A nanobody against trafficking protein particle complex subunit 2-like protein

The target is trafficking protein particle complex subunit 2-like protein from Hemiptera: MAVCIAVIGKENAPKYVACYEPEEELDFHYKVHMSLDIIQEKLQPEKRVEDLYLGLLYSTEEHRLYGYVTNTKIKFVVVFKSTSLPRENEIKAMMKNIHSAYIDVICNPFYIPGEMIKSKKFDKSAKSMLTRSSTKEN

The starting nanobody, numbered sequentially along its chain, is: DVQLVESGGGLVQPGGSLRLSCAASESIPSTTPAAWYRQGPGEQRELVAVIFSEDDPLYADSVKGRFTISRDNAKNMVYLLMSNLRPEDTAVYYCNRGPRAPWGQGTQVTVSS

The two are predicted to dock like this:
Amino acid sequence: MAVCIAVIGKENAPKYVACYEPEEELDFHYKVHMSLDIIQEKLQPEKRVEDLYLGLLYSTEEHRLYGYVTNTKIKFVVVFKSTSLPRENEIKAMMKNIHSAYIDVICNPFYIPGEMIKSKKFDKSAKSMLTRSSTKEN
Amino acid sequence: DVQLVESGGGLVQPGGSLRLSCAASESIPSTTPAAWYRQGPGEQRELVAVIFSEDDPLYADSVKGRFTISRDNAKNMVYLLMSNLRPEDTAVYYCNRGPRAPWGQGTQVTVSS
């Protein structure tokens, strides 16, 4: 169950954040920000990262954070509850879906690179991944 | 690994004040944010305050206007000034400096009449 999806620009400025529960926004903001240090470490030139999917960035008792980076250094961070973590191939598929939706944003000639993502289509796609991870437990 | 040591907790009456401190064993870059969490009995840790690289604090709604997070980068210190304390603020308070700094033992704050 994804509880938060974030798109982070190449200069580590957030371009999009969607959280399933609004009261958790501050906690997810902090956690996503902390995961950027781990992403930076994985992208060091000596590491030779060839796969866009970075896998698990770090975990807390409650959450697992997974990362993905495009060739243009745009980062996706997705947060899951530890108690309802999807299989890894499902997480990879989710990242590829986010990437495909992101490509549609940057292919829009009215989108200004580096600015917040305001696309309703992207927002709908991202939020559907939150609702698709729905557990009935609340 | 960076070691974090929290201090400044204690027993205080409702309406009282405490100042918590968090010392890091090594220099941490000023661009690294800092946070305070708290954990009450039988509860999960909850974030109460964050300070980012500039003087840019954010607070949980439950403590907004009563708590102030601050930092002294030259001393590797993070602080939490708690004012107008309530019994529901009773918890072990932990500072956090990211995944490479393990949780410390925390400092107990008890608010009771």

All structures here are computed, and every statement about binding rests on a prediction, not a measurement.

The first step, Asn96Asp in CDR3, is predicted to leave binding about the same. Both residues lie against target Tyr30 and hydrogen-bond to it, so the site appears to accept an acid shaped like the original amide, although binder Pro33 loses touch with target His33. The starting design remains the template, the best design so far, on which each step builds.

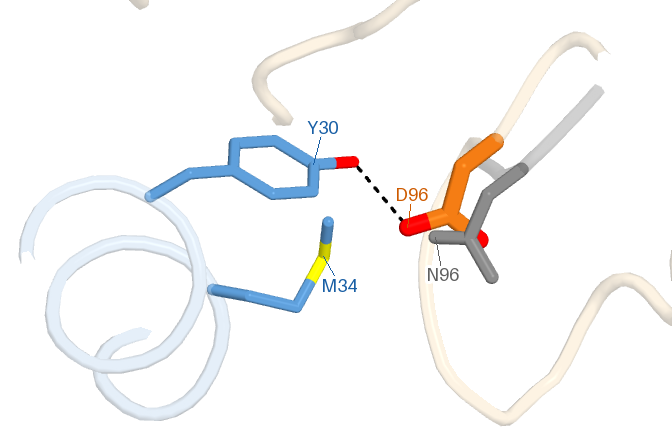
Asn96Asp beside target Tyr30 and Met34, with the old side chain gray, the new one orange and target residues blue. Each close-up shows one of several predicted models, with close polar atoms joined by dashes; only those that persist from model to model count as bonds in the text.

Phe52Val and Ser53Tyr in CDR2, with Pro99Tyr in CDR3, are predicted to improve binding. The smaller Val52 keeps the contact with target His33 and adds Tyr30. Tyr53 reaches the target loop at Asn12, Ala13 and Pro14, where serine had no lasting contact, while residue 99 trades target Met34, Ile38 and Tyr58 for Asp37. The backbone of binder Gly98 gains a hydrogen bond to target Tyr30, and framework Tyr37 loses one to target Asp27. Covering the loop plausibly helps, but no change is isolated. All three enter the template.

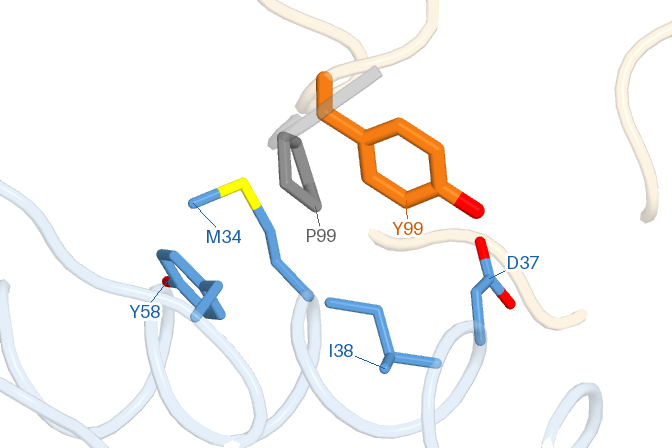
Pro99Tyr with target Met34, Asp37, Ile38 and Tyr58.

Combining Tyr53Arg, Tyr59Phe and Gly98Leu is predicted to impair binding severely. No reliable bound arrangement emerges, so any explanation must come from the template. Arginine removes the ring that lies on the target loop, and leucine adds bulk where the binder's backbone bonds to target Tyr30. Either could be costly.

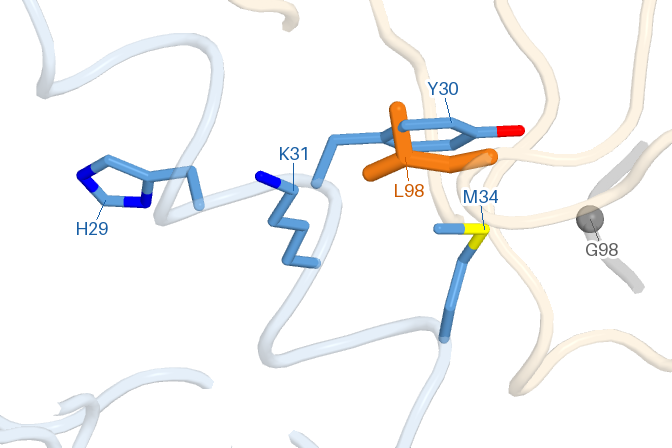
Gly98Leu, laid onto the template's pose, near target His29, Tyr30, Lys31 and Met34.

On its own, Leu58Phe in CDR2 is predicted to destabilize the complex greatly. The leucine rests on Leu26 and His29 of the target helix, whereas the variant cannot be placed with confidence. A rigid ring may fit poorly among its present neighbours, but the contacts do not establish why. The template is unchanged.

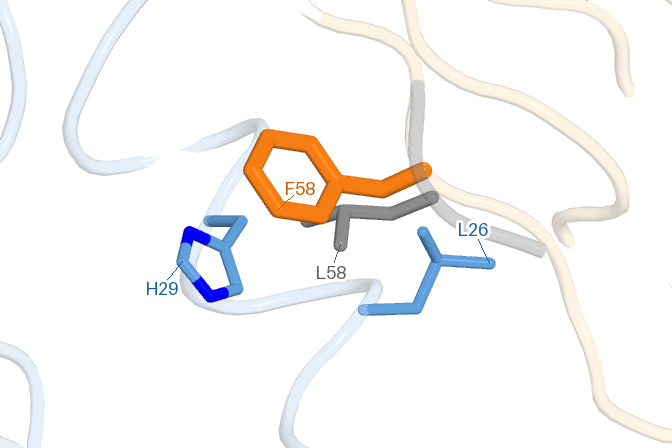
Leu58Phe beside target Leu26 and His29.

The next step joins Ala35Phe in CDR1 to Val52Leu and Tyr59Arg, and is predicted to impair binding sharply. In the template, Ala35 and Val52 both meet target Tyr30, and Val52 also meets His33. Enlarging both could crowd the helix, though the variant yields no dependable structure to confirm this.

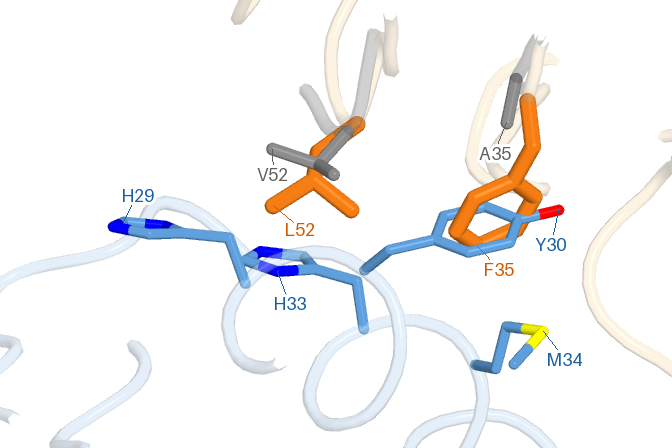
Val52Leu and Ala35Phe, laid onto the template's pose, with target His29, Tyr30, His33 and Met34.

Leu58Phe, Arg97Tyr and Tyr99Phe together are predicted to destabilize the complex heavily. The binding geometry becomes uncertain. Since Leu58Phe alone has a similar effect on this template, little can be learned about Arg97, which grazes target Tyr30, or the hydroxyl of Tyr99, whose side chain lies against target Asp37.

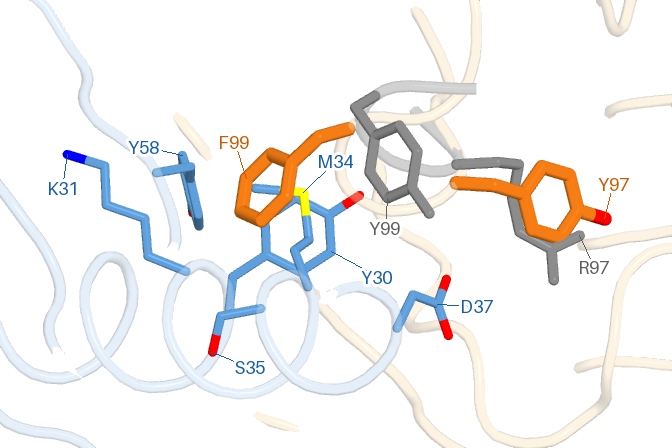
Tyr99Phe and Arg97Tyr, laid onto the template's pose, near target Tyr30, Met34 and Asp37.

Three CDR2 changes, Asp56Ile, Leu58Phe and Tyr59Phe, are predicted to stabilize the complex. Aspartate had no steady partner, but Ile56 settles on target Pro14, a natural pairing of nonpolar surfaces. Phe58 keeps target His29 and gives up Leu26, which residue 59 still only brushes. The phenylalanine that was harmful alone is thus acceptable in this company, perhaps because the added loop contact alters how CDR2 sits. The template takes all three.

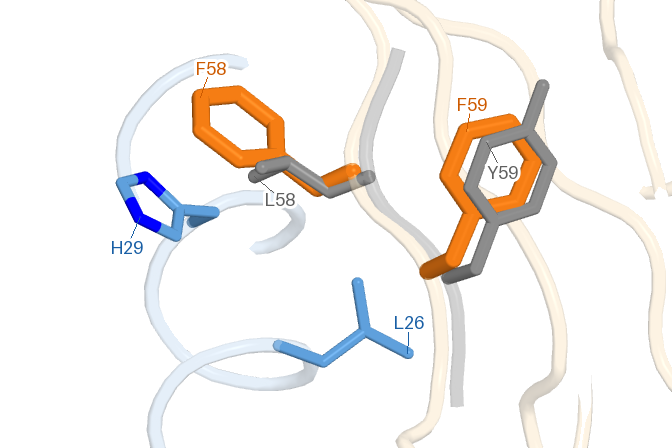
Leu58Phe and Tyr59Phe beside target Leu26 and His29.

Ala35Lys with Val50Leu and Phe58Trp is predicted to impair binding greatly. Each change enlarges a residue facing the target helix: Ala35 at Tyr30, Val50 at Leu26 and Tyr30, and Phe58 at His29. Crowding or burial of the lysine's charge may explain why no convincing complex is found.

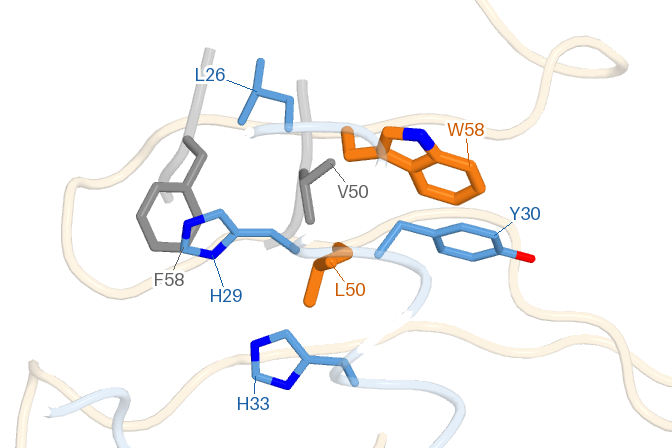
Val50Leu and Phe58Trp with target Leu26, His29, Tyr30 and His33.

Ala34Leu, Ile56Glu and Tyr99Arg bring a large predicted destabilization of the complex. Glutamate puts a charge where Ile56 covers target Pro14, and arginine replaces a tyrosine that, in the current template, touches target Met34 and hydrogen-bonds to Asp37. Arginine could in principle pair with that acid, but the variant has no trustworthy placement to show it.

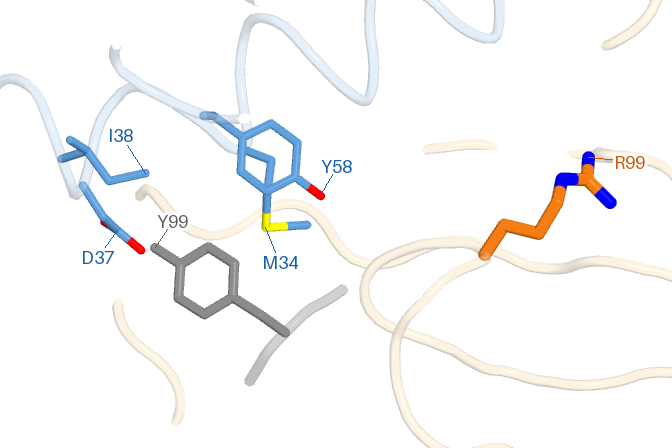
Tyr99Arg, laid onto the template's pose, with target Met34, Asp37, Ile38 and Tyr58.

Thr32Leu and Pro33Ile in CDR1, along with Ile56Asn, are predicted to impair binding severely. The variant's position is unresolved. Leucine cannot reproduce a threonine hydroxyl's bond to target Asp37, isoleucine may be too large for the site against target Tyr30, His33 and Met34, and asparagine offers target Pro14 less nonpolar surface.

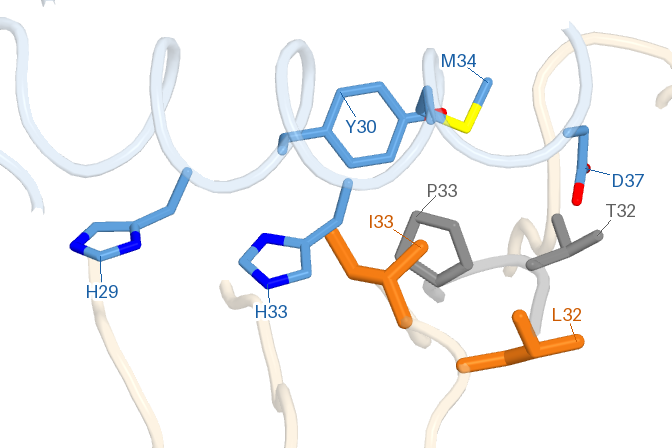
Pro33Ile and Thr32Leu near target Tyr30, His33, Met34 and Asp37.

Making Val52Ser, Phe58Asn and Tyr99Arg at once is predicted to destabilize the complex greatly. The original side chains cover target His33, His29 and Met34, respectively. All the replacements are more polar, so lost packing along the helix is a reasonable inference, although no credible bound model results.

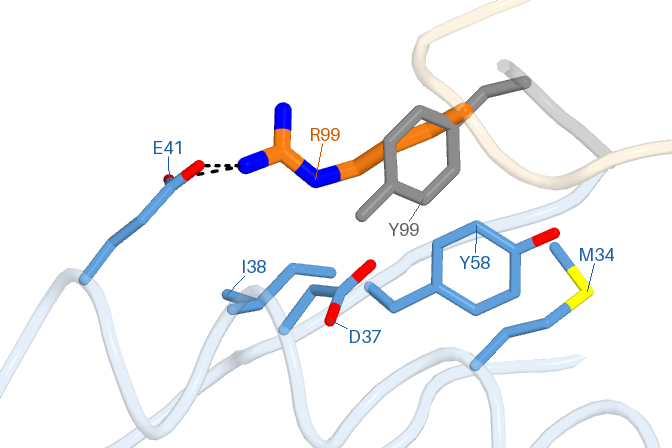
Tyr99Arg near target Met34, Asp37, Ile38 and Glu41.

Thr32Val, Val50His and Gly98Arg are predicted to impair binding by a wide margin. His50 adds target His29 to its contacts, but Val32, lacking a hydroxyl, only skims target Asp37. Arg98 loses the backbone bond to target Tyr30 and scarcely reaches Met34 and Glu41. Target Asp37 also loses hydrogen bonds from binder Thr31 and Tyr99 and a salt bridge with Arg100. These polar losses probably outweigh the added packing.

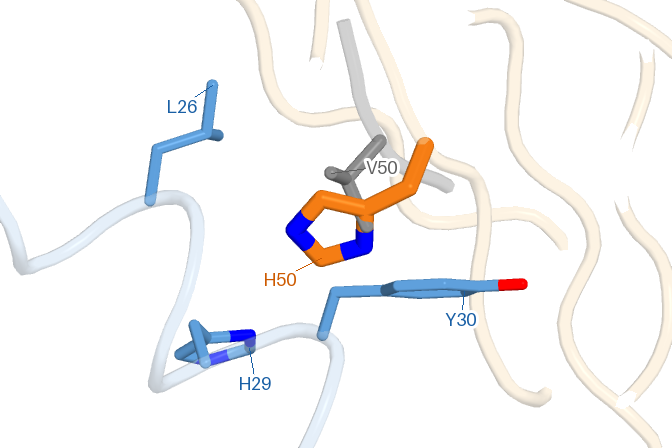
Val50His with target Leu26, His29 and Tyr30.

A step combining Phe58Thr, Asn96Val and Arg97Tyr is predicted to impair binding heavily. Threonine offers target His29 much less surface than the ring does, and valine has no side-chain group to hydrogen-bond with target Tyr30, while binder Arg97 has little contact to lose. With no reliable structure for the variant, these remain inferences.

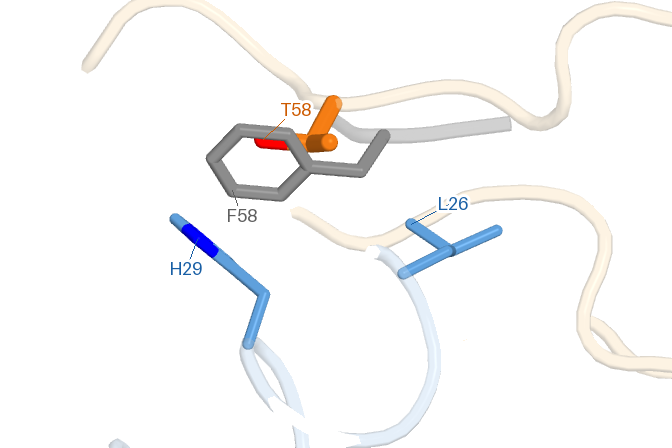
Phe58Thr beside target Leu26 and His29.

With Tyr53Gly, Phe58Trp and Phe59Tyr, the complex is predicted to be strongly destabilized. Trp58 still meets target His29, and residue 59 stays marginal. Glycine, however, gives up the tyrosine's packing on the target loop, here at Glu11 and Asn12. Binder Thr31 and Tyr99 also lose their bonds to target Asp37, and Thr32 leaves target Met34, suggesting a disturbance that spreads beyond CDR2.

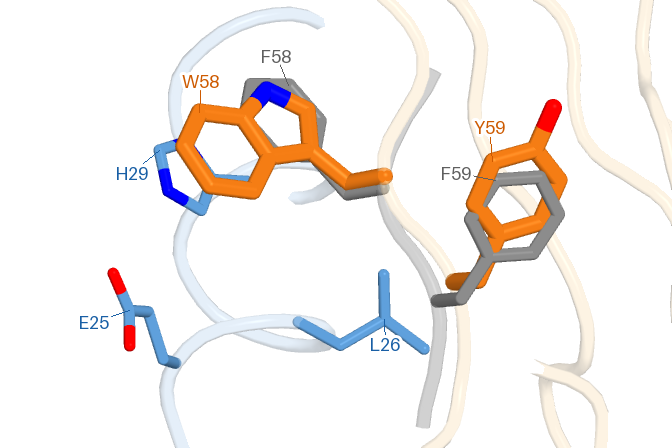
Phe58Trp and Phe59Tyr with target Glu25, Leu26 and His29.

The single change Pro33Val in CDR1 is predicted to improve binding. Valine meets the same target residues as proline, Tyr30, His33 and Met34, so the visible differences lie nearby. Binder Thr32 gains a hydrogen bond to the backbone of target His33, and Tyr53 regains target Ala13 and Pro14. In exchange, Thr31 and Thr32 release target Asp37, and Thr32 leaves target Met34. Removing proline's constraint while staying compact may let CDR1 settle better on the helix. Val33 joins the template.

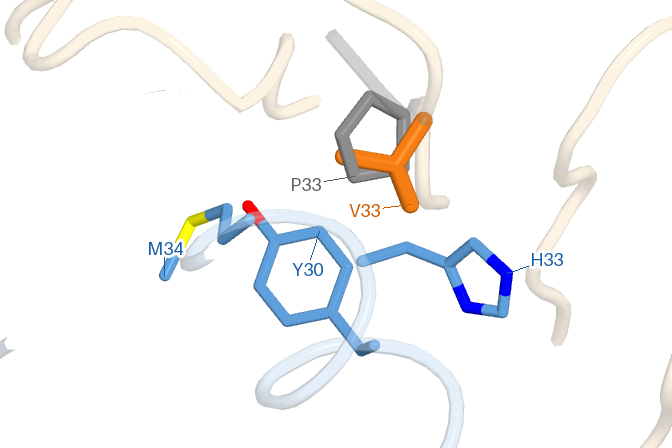
Pro33Val with target Tyr30, His33 and Met34.

Val33Ile, Phe58Ser and Asn96Trp are predicted to destabilize the complex severely, and no clear binding mode remains. Isoleucine and tryptophan both add bulk near target Tyr30, the latter in place of a hydrogen-bonding amide, while serine withdraws the ring from target His29. Crowding at one site and a gap at the other could both contribute.

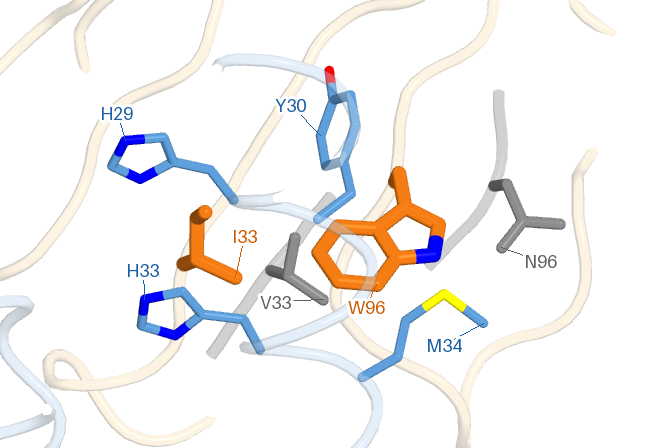
Val33Ile and Asn96Trp near target His29, Tyr30, His33 and Met34.

Together, Ser30Leu, Phe58Gly and Arg100Gln are predicted to impair binding greatly. The variant cannot be positioned reliably. Of the three original residues, only Phe58 has a steady partner in the template, target His29, which makes its loss the likeliest cause, though not an isolated one.

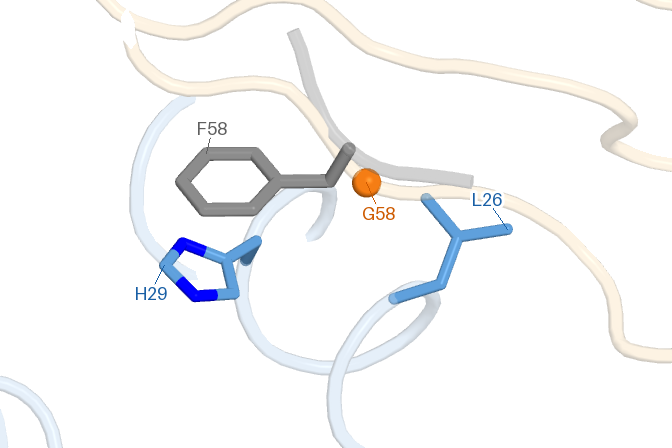
Phe58Gly beside target Leu26 and His29.

Pro57Lys, Asn96Asp and Ala101Ser are predicted to make little difference to binding. Residues 57 and 101 have no lasting target contact before or after, and Asp96 keeps the hydrogen bond to target Tyr30 while also resting against it. The template stays as it is.

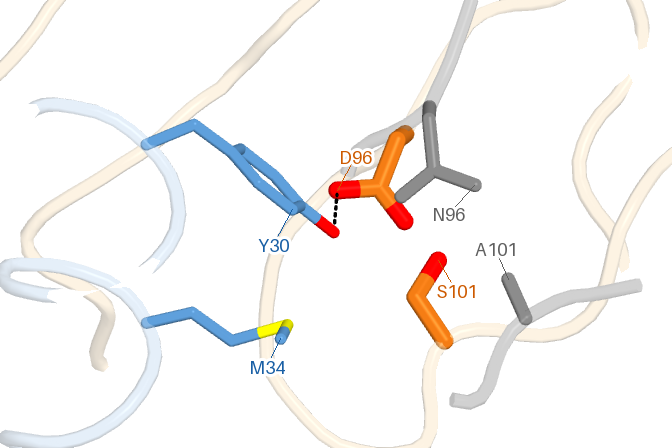
Asn96Asp and Ala101Ser with target Tyr30 and Met34.

The best design overall carries Pro33Val, Phe52Val, Ser53Tyr, Asp56Ile, Leu58Phe, Tyr59Phe and Pro99Tyr. It is predicted to bind far better than the starting nanobody, with an interface modelled at moderate confidence. Its sequence is: DVQLVESGGGLVQPGGSLRLSCAASESIPSTTVAAWYRQGPGEQRELVAVIVYEDIPFFADSVKGRFTISRDNAKNMVYLLMSNLRPEDTAVYYCNRGYRAPWGQGTQVTVSS

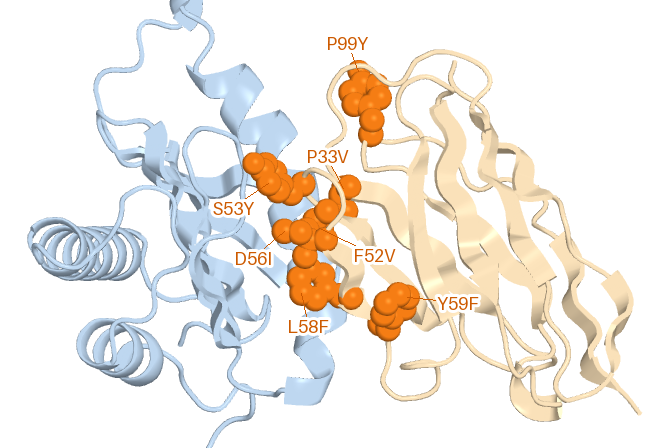
The whole final complex, with the target pale blue, the binder pale orange and the side chains that differ from the start as orange spheres.

The predictions favor a binder that fits compact side chains around Tyr30 and His33 of the target helix. Binder Val33, Ala35, Val50 and Val52 supply this surface, supported by framework Tyr37 and Leu47. Polar groups complete it: asparagine or aspartate at 96 bonds to target Tyr30, and Thr32 to the backbone of target His33. The target loop from Asn12 to Pro14 appears to reward a ring at binder position 53 and a nonpolar residue at 56, while Phe58 on target His29 is favored only alongside the other CDR2 changes. Although they come from combined changes, the unfavorable predictions argue against enlarging binder positions 33, 35, 50, 52 and 98 beyond their final residues, stripping the rings from 53 and 58, making 56 polar, or giving up the hydrogen bond at 96.